User: The target is an SHSP domain-containing protein from Pseudomonadota.

Target sequence: MRYRDPRAWMLAEAVEMLYSADQLQRQFFQIGHVDNAPCWEPPVDMYENEHELGLLIALPGVAPERFQVSLEAQAIVVRGERTFGASLGKGAILRLEIPYGRFERRIGLPDVGYEIADMQFENGCLRLHLEQRI

Starting nanobody, numbered sequentially along the chain: QVQLQESGGGLVQAGGSLRLSCAVSGSIFEILRMDWYRQAPGKQRELVASLTRSGRTNYADSVKGRFTITRDNAKNTVYLQMNSLKPEDTAVYYCHALLMRGGIVSGDNQYWGQGTQVTVSS

The predicted pose of the binder on its target:
Amino acid sequence: MRYRDPRAWMLAEAVEMLYSADQLQRQFFQIGHVDNAPCWEPPVDMYENEHELGLLIALPGVAPERFQVSLEAQAIVVRGERTFGASLGKGAILRLEIPYGRFERRIGLPDVGYEIADMQFENGCLRLHLEQRI
Amino acid sequence: QVQLQESGGGLVQAGGSLRLSCAVSGSIFEILRMDWYRQAPGKQRELVASLTRSGRTNYADSVKGRFTITRDNAKNTVYLQMNSLKPEDTAVYYCHALLMRGGIVSGDNQYWGQGTQVTVSS
Repeated sequence: MRYRDPRAWMLAEAVEMLYSADQLQRQFFQIGHVDNAPCWEPPVDMYENEHELGLLIALPGVAPERFQVSLEAQAIVVRGERTFGASLGKGAILRLEIPYGRFERRIGLPDVGYEIADMQFENGCLRLHLEQRI
Repeated sequence: QVQLQESGGGLVQAGGSLRLSCAVSGSIFEILRMDWYRQAPGKQRELVASLTRSGRTNYADSVKGRFTITRDNAKNTVYLQMNSLKPEDTAVYYCHALLMRGGIVSGDNQYWGQGTQVTVSS
């Protein structure tokens, strides 16, 4: 099931962060269940060319040792965690828009039989190249 | 433990040729990408050639048409054939690999060799 509205997801993530800090209102936003910790979904671009797929996945501020990629029969799964960096201790959060914490995105592929052919991680972006076996 | 071992460096005359080798050894793995980098004294390390699992290659503009990267999968070894060498090719050349294990690619699954010196005399 794909996410309907990326802006709604970002808003839900922001509310979850405020909830962690301030015990905020629950009646206005759909936040993940208490027994299922919030899990943000990285944005993804996908391009197709005959038997090839390119994926570009935004992992802003994610250290290389904090993510991994796996291939299912018809999906790519990206999992990991973005840790919150050092902060001002007792300072107030004035703006918090880049998601942090655990993330997972299952990215459906248009067909079966793809394999990971290359991976590059640069500038907070994960670039995957997939090729379909014949 | 994964280890990359370069060999084949040395001194060569301008216009000459040299072939570098990088053997990959260690635990069970699949090689996703192999690269050659180089670093001249006082300069930043730069990508020279890259070879993906599917066979795609990429070369720095300064070496296109002169250098060729190839791989022997049976030996888990990558080669850099360097032809028409110039004094500006003088540098320490490093082998670099990106690995996959059990169908999983971690973002920190990169490995570097110790480097091998290539010196091109005029």

Model: All structures and effects on binding here are computed estimates, untested by experiment.

User: What does L32Y+R56H do to the nanobody in the first round?

Model: L32 in CDR1 rests against target I116, while R56 in CDR2 forms salt bridges with target E52 and E131 and a hydrogen bond with H129. The variant is far less likely to bind, by the model, so the start remains the parent sequence. No reliable pose emerges. Lost charge pairing or a bulkier residue 32 could each be responsible.

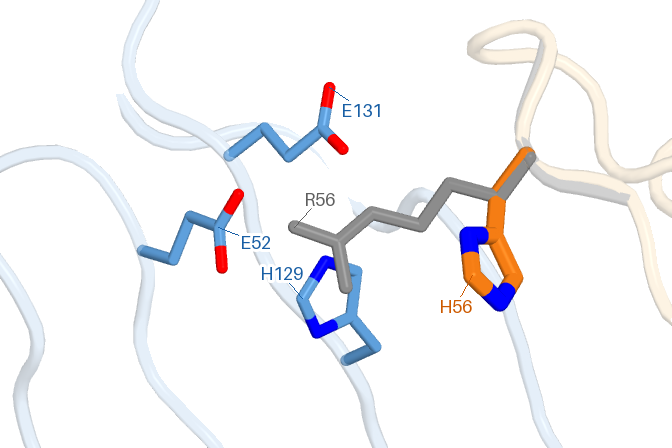
R56H overlaid on the parent's pose, with the old side chain gray, the new one orange, and target E52, H129 and E131 blue. Only one of the repeated predictions is pictured each time, with dashes for its possible hydrogen bonds; the text goes by what most predictions agree on, which may be fewer bonds.

User: What about S106R?

Model: S106 in CDR3 only grazes target P64, F67, Q68 and M119. The calculation favors the mutation, and it enters the parent sequence. R106 also makes only light contact, though its charge may suit nearby target E65. Elsewhere, binder R33 gains a hydrogen bond to the target's A117 backbone and binder L98 meets target D118, perhaps outweighing R56's lost bond to target H129.

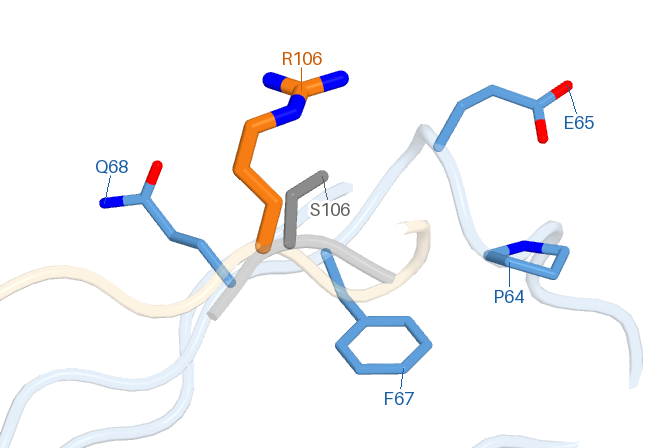
S106R with target P64, E65, F67 and Q68.

User: How does R53S fare?

Model: R53 in CDR2 pairs with target E115 but also sits near the positive target R133. Serine scores below the parent sequence and is dropped. It hardly reaches either residue, suggesting that the lost salt bridge costs more here than relief from repulsion returns.

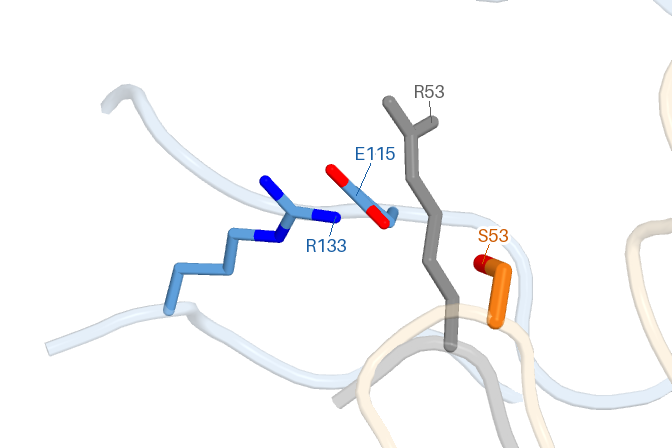
R53S beside target E115 and R133.

User: And I104P+R106T, both in CDR3?

Model: I104 lies against target Q68, and R106 brushes target E65, F67, Q68 and M119. This pair is expected to be a much weaker binder and is not kept. Its placement is uncertain. Proline might distort the backbone pairing between neighboring binder V105 and target V69, but its effect cannot be separated from threonine's.

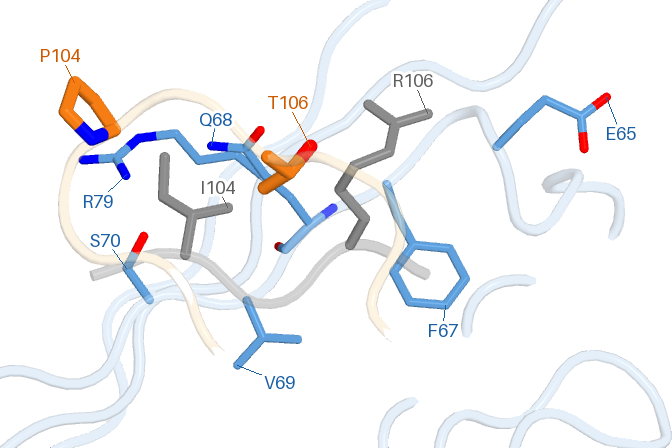
I104P+R106T overlaid on the parent's pose, with target E65, F67, Q68, V69, S70 and R79.

User: What happens with R106N+N109K?

Model: R106 lightly touches the target around F67 and Q68, and N109 in CDR3 just reaches target M119. The modelled interface deteriorates, so the parent sequence stands. N106 remains peripheral, K109 finds no steady partner, and binder R33 loses its bond to target A117. Removing arginine may undo its earlier benefit, although lysine could contribute too.

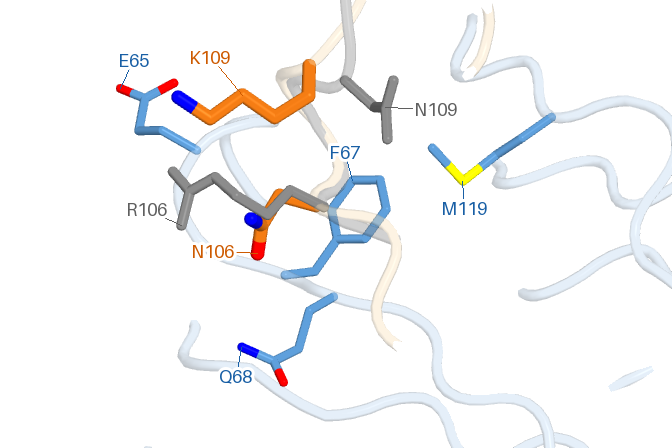
R106N+N109K with target E65, F67, Q68 and M119.

User: What does reversing a charge with D108K do?

Model: D108 in CDR3 makes a backbone hydrogen bond with target P64 and nestles against P64 and E65. Lysine is disfavored by the calculation and left out. It keeps the backbone bond and E65 contact, and binder R106 gains a bond to target Q68. However, the P64 packing and the bond from binder R33 to target A117 disappear, so fit may matter more than complementary charge.

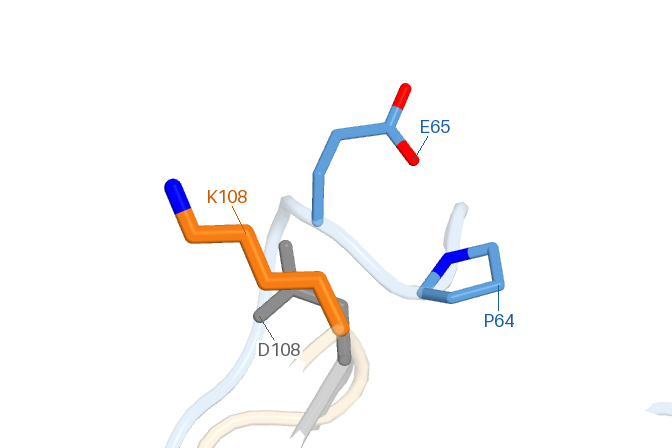
D108K beside target P64 and E65.

User: And D108G at the same position?

Model: This removes the side chain lying against target P64 and E65. It also scores below the parent sequence, so D108 stays. The backbone bond survives and binder R106 again bonds to target Q68, but packing is lost at position 108 and between binder L98 and target D118. The backbone bond alone seems insufficient.

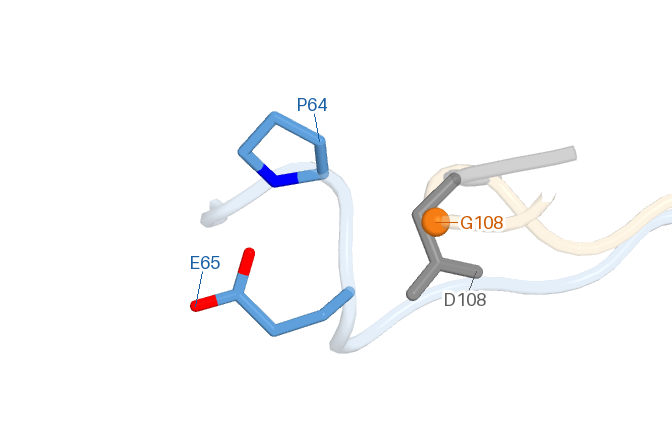
D108G beside target P64 and E65.

User: How does the round with R53H+G107Y go?

Model: R53 supplies the salt bridge to target E115, and G107 in CDR3 pairs its backbone with target F67. By the model, the variant is far less likely to bind, and it is discarded. There is no dependable pose to interpret. Tyrosine may crowd the close backbone approach, while histidine probably weakens the charge pairing.

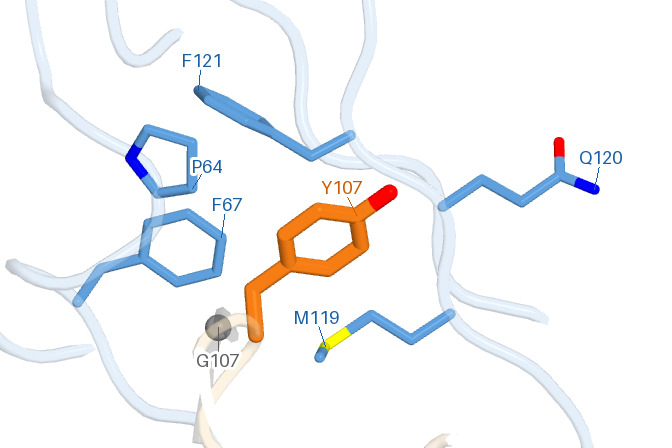
G107Y with target P64, F67, M119, Q120 and F121.

User: What about R53S+D108N?

Model: R53 pairs with target E115, while D108 holds target P64 and E65. The combination scores far below the parent sequence and is set aside. S53 hydrogen-bonds to target E115 and, through backbone, R133, but N108 loses the P64 bond and packing. Since R53S alone costs less, D108N probably adds to the damage.

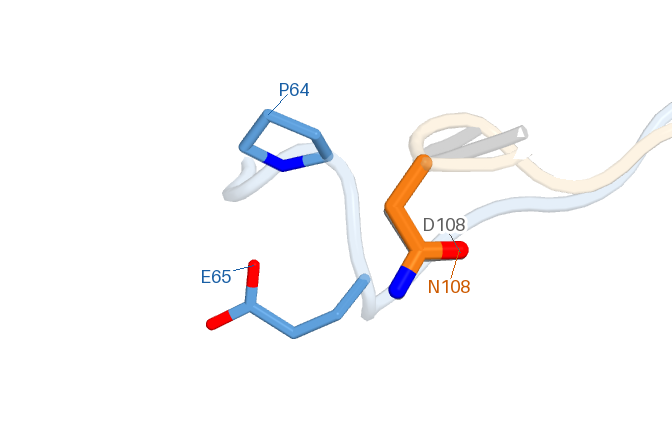
D108N beside target P64 and E65.

User: What does L32Y do by itself?

Model: L32 makes a hydrophobic contact with target I116. Tyrosine is strongly disfavored by the calculation, so leucine remains. Once again the binder has no reliable placement, suggesting that a large, polar-tipped ring fits poorly here. This mutation could account for the first round's result, leaving the effect of R56H unknown.

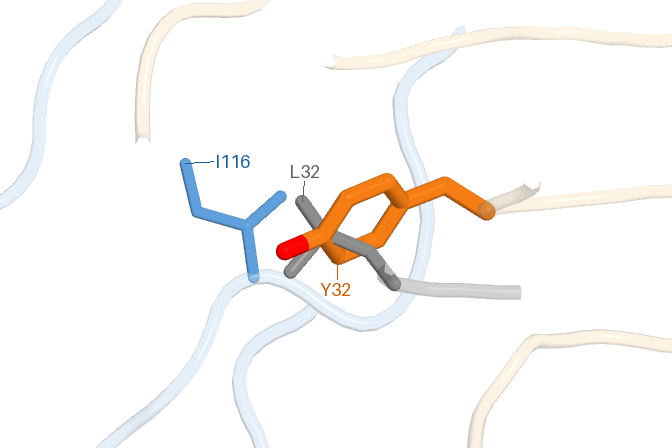
L32Y beside target I116.

User: And R33Y+R106H?

Model: R33 in CDR1 forms a salt bridge with target D118 and bonds to the A117 backbone, whereas R106 only skims the target. The modelled interface deteriorates sharply, and neither mutation is kept. Y33 still touches target D118 and H106 meets target Q68, but both polar links vanish, along with binder L98's packing on D118. Those losses plausibly contribute, though neither mutation is isolated.

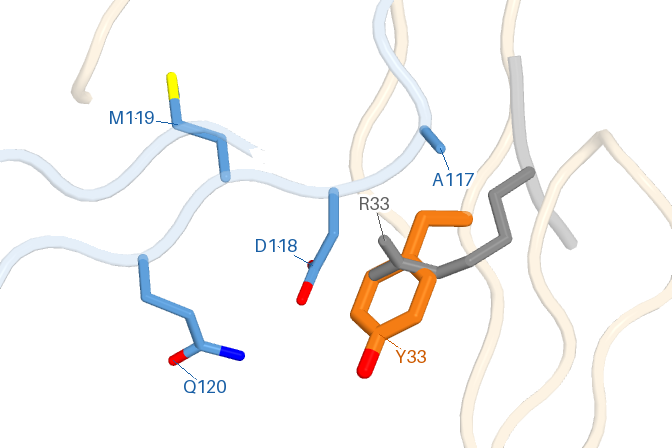
R33Y with target A117, D118, M119 and Q120.

User: What comes of S54D?

Model: S54 in CDR2 hydrogen-bonds to target E131. The variant scores about level with the parent sequence, which is retained. D54 contacts target A117 and bonds to H129, but brings negative charge close to E131, and binder R56 loses its salt bridge there. Gains and losses appear to cancel.

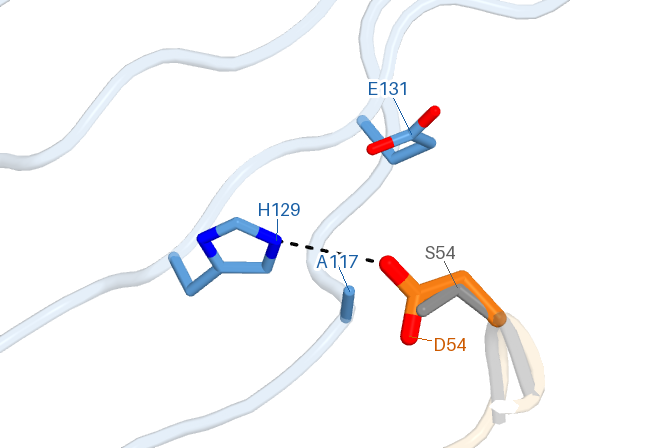
S54D with target A117, H129 and E131, the parent overlaid on the new pose.

User: How about R53Y+G103L?

Model: R53 pairs with target E115, and G103 in CDR3 lightly touches target V69, S70 and L71. A much weaker binder is expected, so the parent sequence is unchanged. L103 adds a backbone bond with target L71, but Y53 scarcely reaches E115, and binder R33 and S54 lose their bonds to target A117 and E131. The added bond apparently cannot compensate.

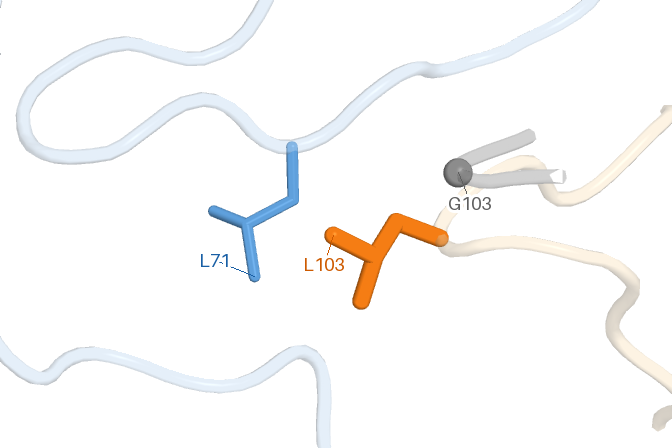
G103L beside target L71.

User: What does M34V+R53S give?

Model: M34 in CDR1 has no steady target contact, and R53 lies by target E115 and R133. This pair is more likely to bind, by the model, and becomes the parent sequence. S53 hydrogen-bonds to both residues and binder R56 meets target I134, although binder R33 loses its links to target A117 and D118. Because R53S alone is disfavored, V34 seems to make the difference, perhaps by repositioning the loops from within. The contacts do not show how.

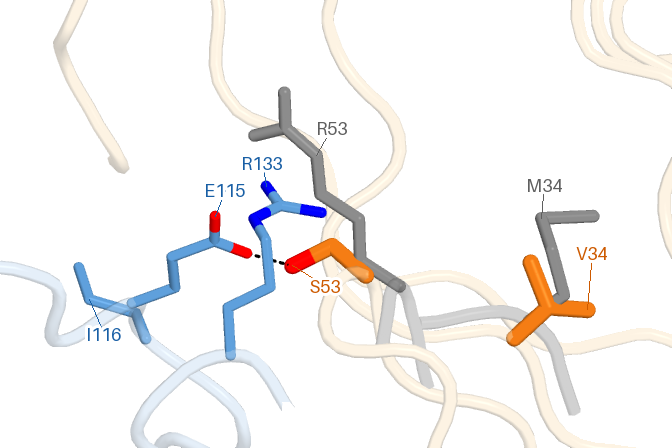
M34V+R53S with target E115, I116 and R133.

User: And L98F+V105L in CDR3?

Model: L98 sits against target D118 and M119, while V105 touches M119 and pairs its backbone with target V69. The calculation strongly disfavors the variant, and it is dropped. L105 keeps its contacts and adds target I116, but F98 largely loses its packing. Larger side chains may fit poorly around M119, yet binder R33 and G107 regain polar links, so the contacts do not explain so large a decline.

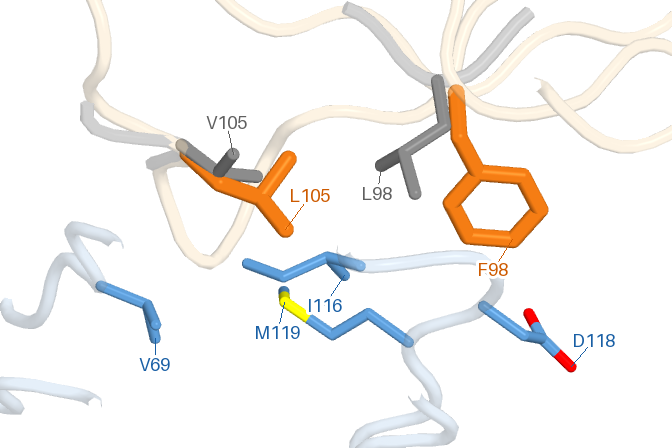
L98F+V105L with target V69, I116, D118 and M119.

User: What happens with S53V+Q110N?

Model: S53 hydrogen-bonds to target E115 and R133, and Q110 in CDR3 grazes target M119. The modelled interface improves, and both mutations join the parent sequence. V53 trades those bonds for packing against E115, while N110 has no steady contact. Valine may fit the nonpolar stem of that glutamate, but neither mutation can be credited separately.

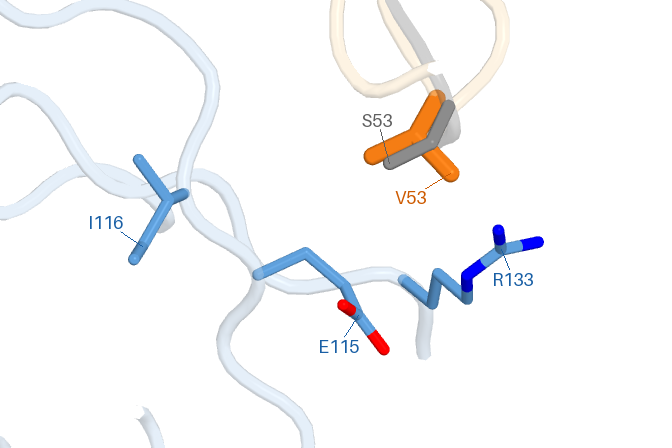
S53V with target E115, I116 and R133.

User: How does R33L+D108E compare?

Model: R33 now only brushes target A117 and D118, while D108 still holds target P64 and E65. The pair scores below the parent sequence and is not adopted. L33 rests on D118, and E108 preserves aspartate's contacts but puts its charge near E65. That repulsion, or the loss of positive charge near D118, may be the cause.

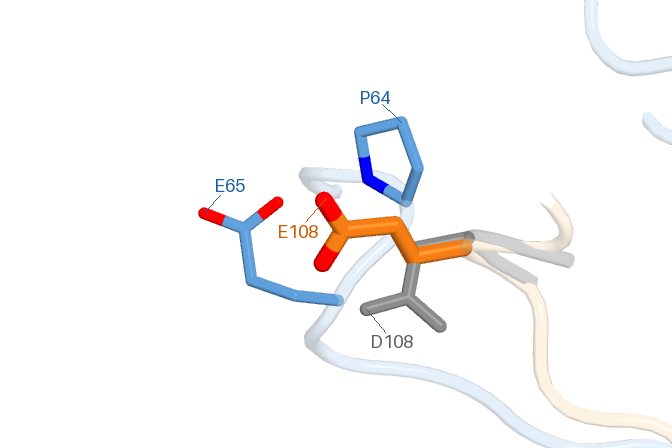
D108E beside target P64 and E65.

User: And R33K+G107A?

Model: R33 lies loosely by target A117 and D118, and G107 bonds to the backbone of target F67. This variant is expected to be a weaker binder, so the parent sequence stays. K33 forms a salt bridge with D118, but A107 loses the F67 bond and presses on target P64, while binder D108 loses its hold on P64 and E65. Even a methyl group may be enough to displace this stretch, though alanine is not tested alone.

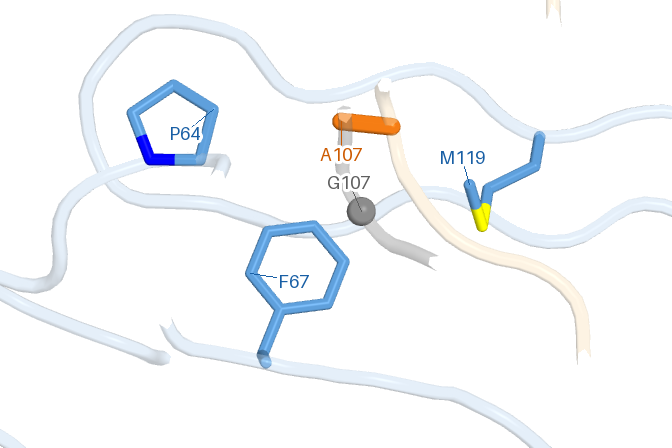
G107A with target P64, F67 and M119.

User: Which design is best overall, and what does this target want from a binder?

Model: The best carries M34V+R53V+S106R+Q110N. It scores far above the start, and its interface is predicted with confidence.

Final sequence: QVQLQESGGGLVQAGGSLRLSCAVSGSIFEILRVDWYRQAPGKQRELVASLTVSGRTNYADSVKGRFTITRDNAKNTVYLQMNSLKPEDTAVYYCHALLMRGGIVRGDNNYWGQGTQVTVSS

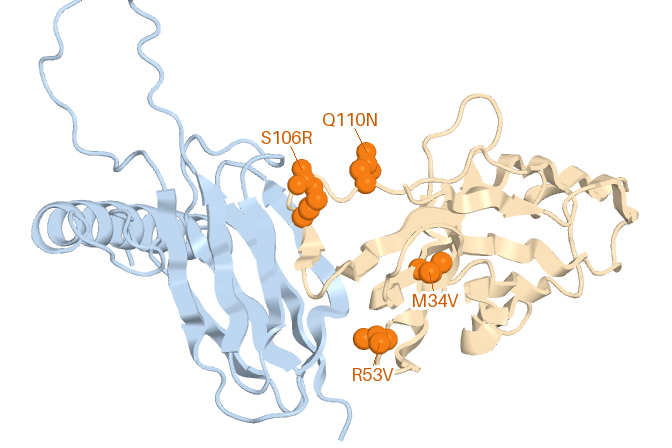
The final complex, with the target pale blue, the binder pale orange, and side chains that differ from the start as orange spheres.

The predictions favor a CDR3 that pairs backbone to backbone with the target, joining binder V105, G107 and D108 to target V69, F67 and P64. Glycine appears to suit position 107, and aspartate is preferred over every replacement tried at 108. Aliphatic side chains supply the packing: binder L32 on target I116, I104 on target Q68, and L98 and V105 around target M119.

In CDR2, the favored design meets target E131 with hydrogen bonds from binder T52 and S54, while binder R56 offers positive charge to target E52 and E131. Binder position 53 depends on context: arginine is preferred alongside M34, whereas small residues do well alongside V34. Arginine is also favored at binder position 106, despite little direct contact.

The calculations argue against tyrosine at binder position 32 and, less certainly because the mutations come in pairs, against aromatic residues at 33, 53, 98 or 107 and proline at 104. An added hydrogen bond or salt bridge is often not enough to improve predicted binding when existing packing or backbone pairing is lost.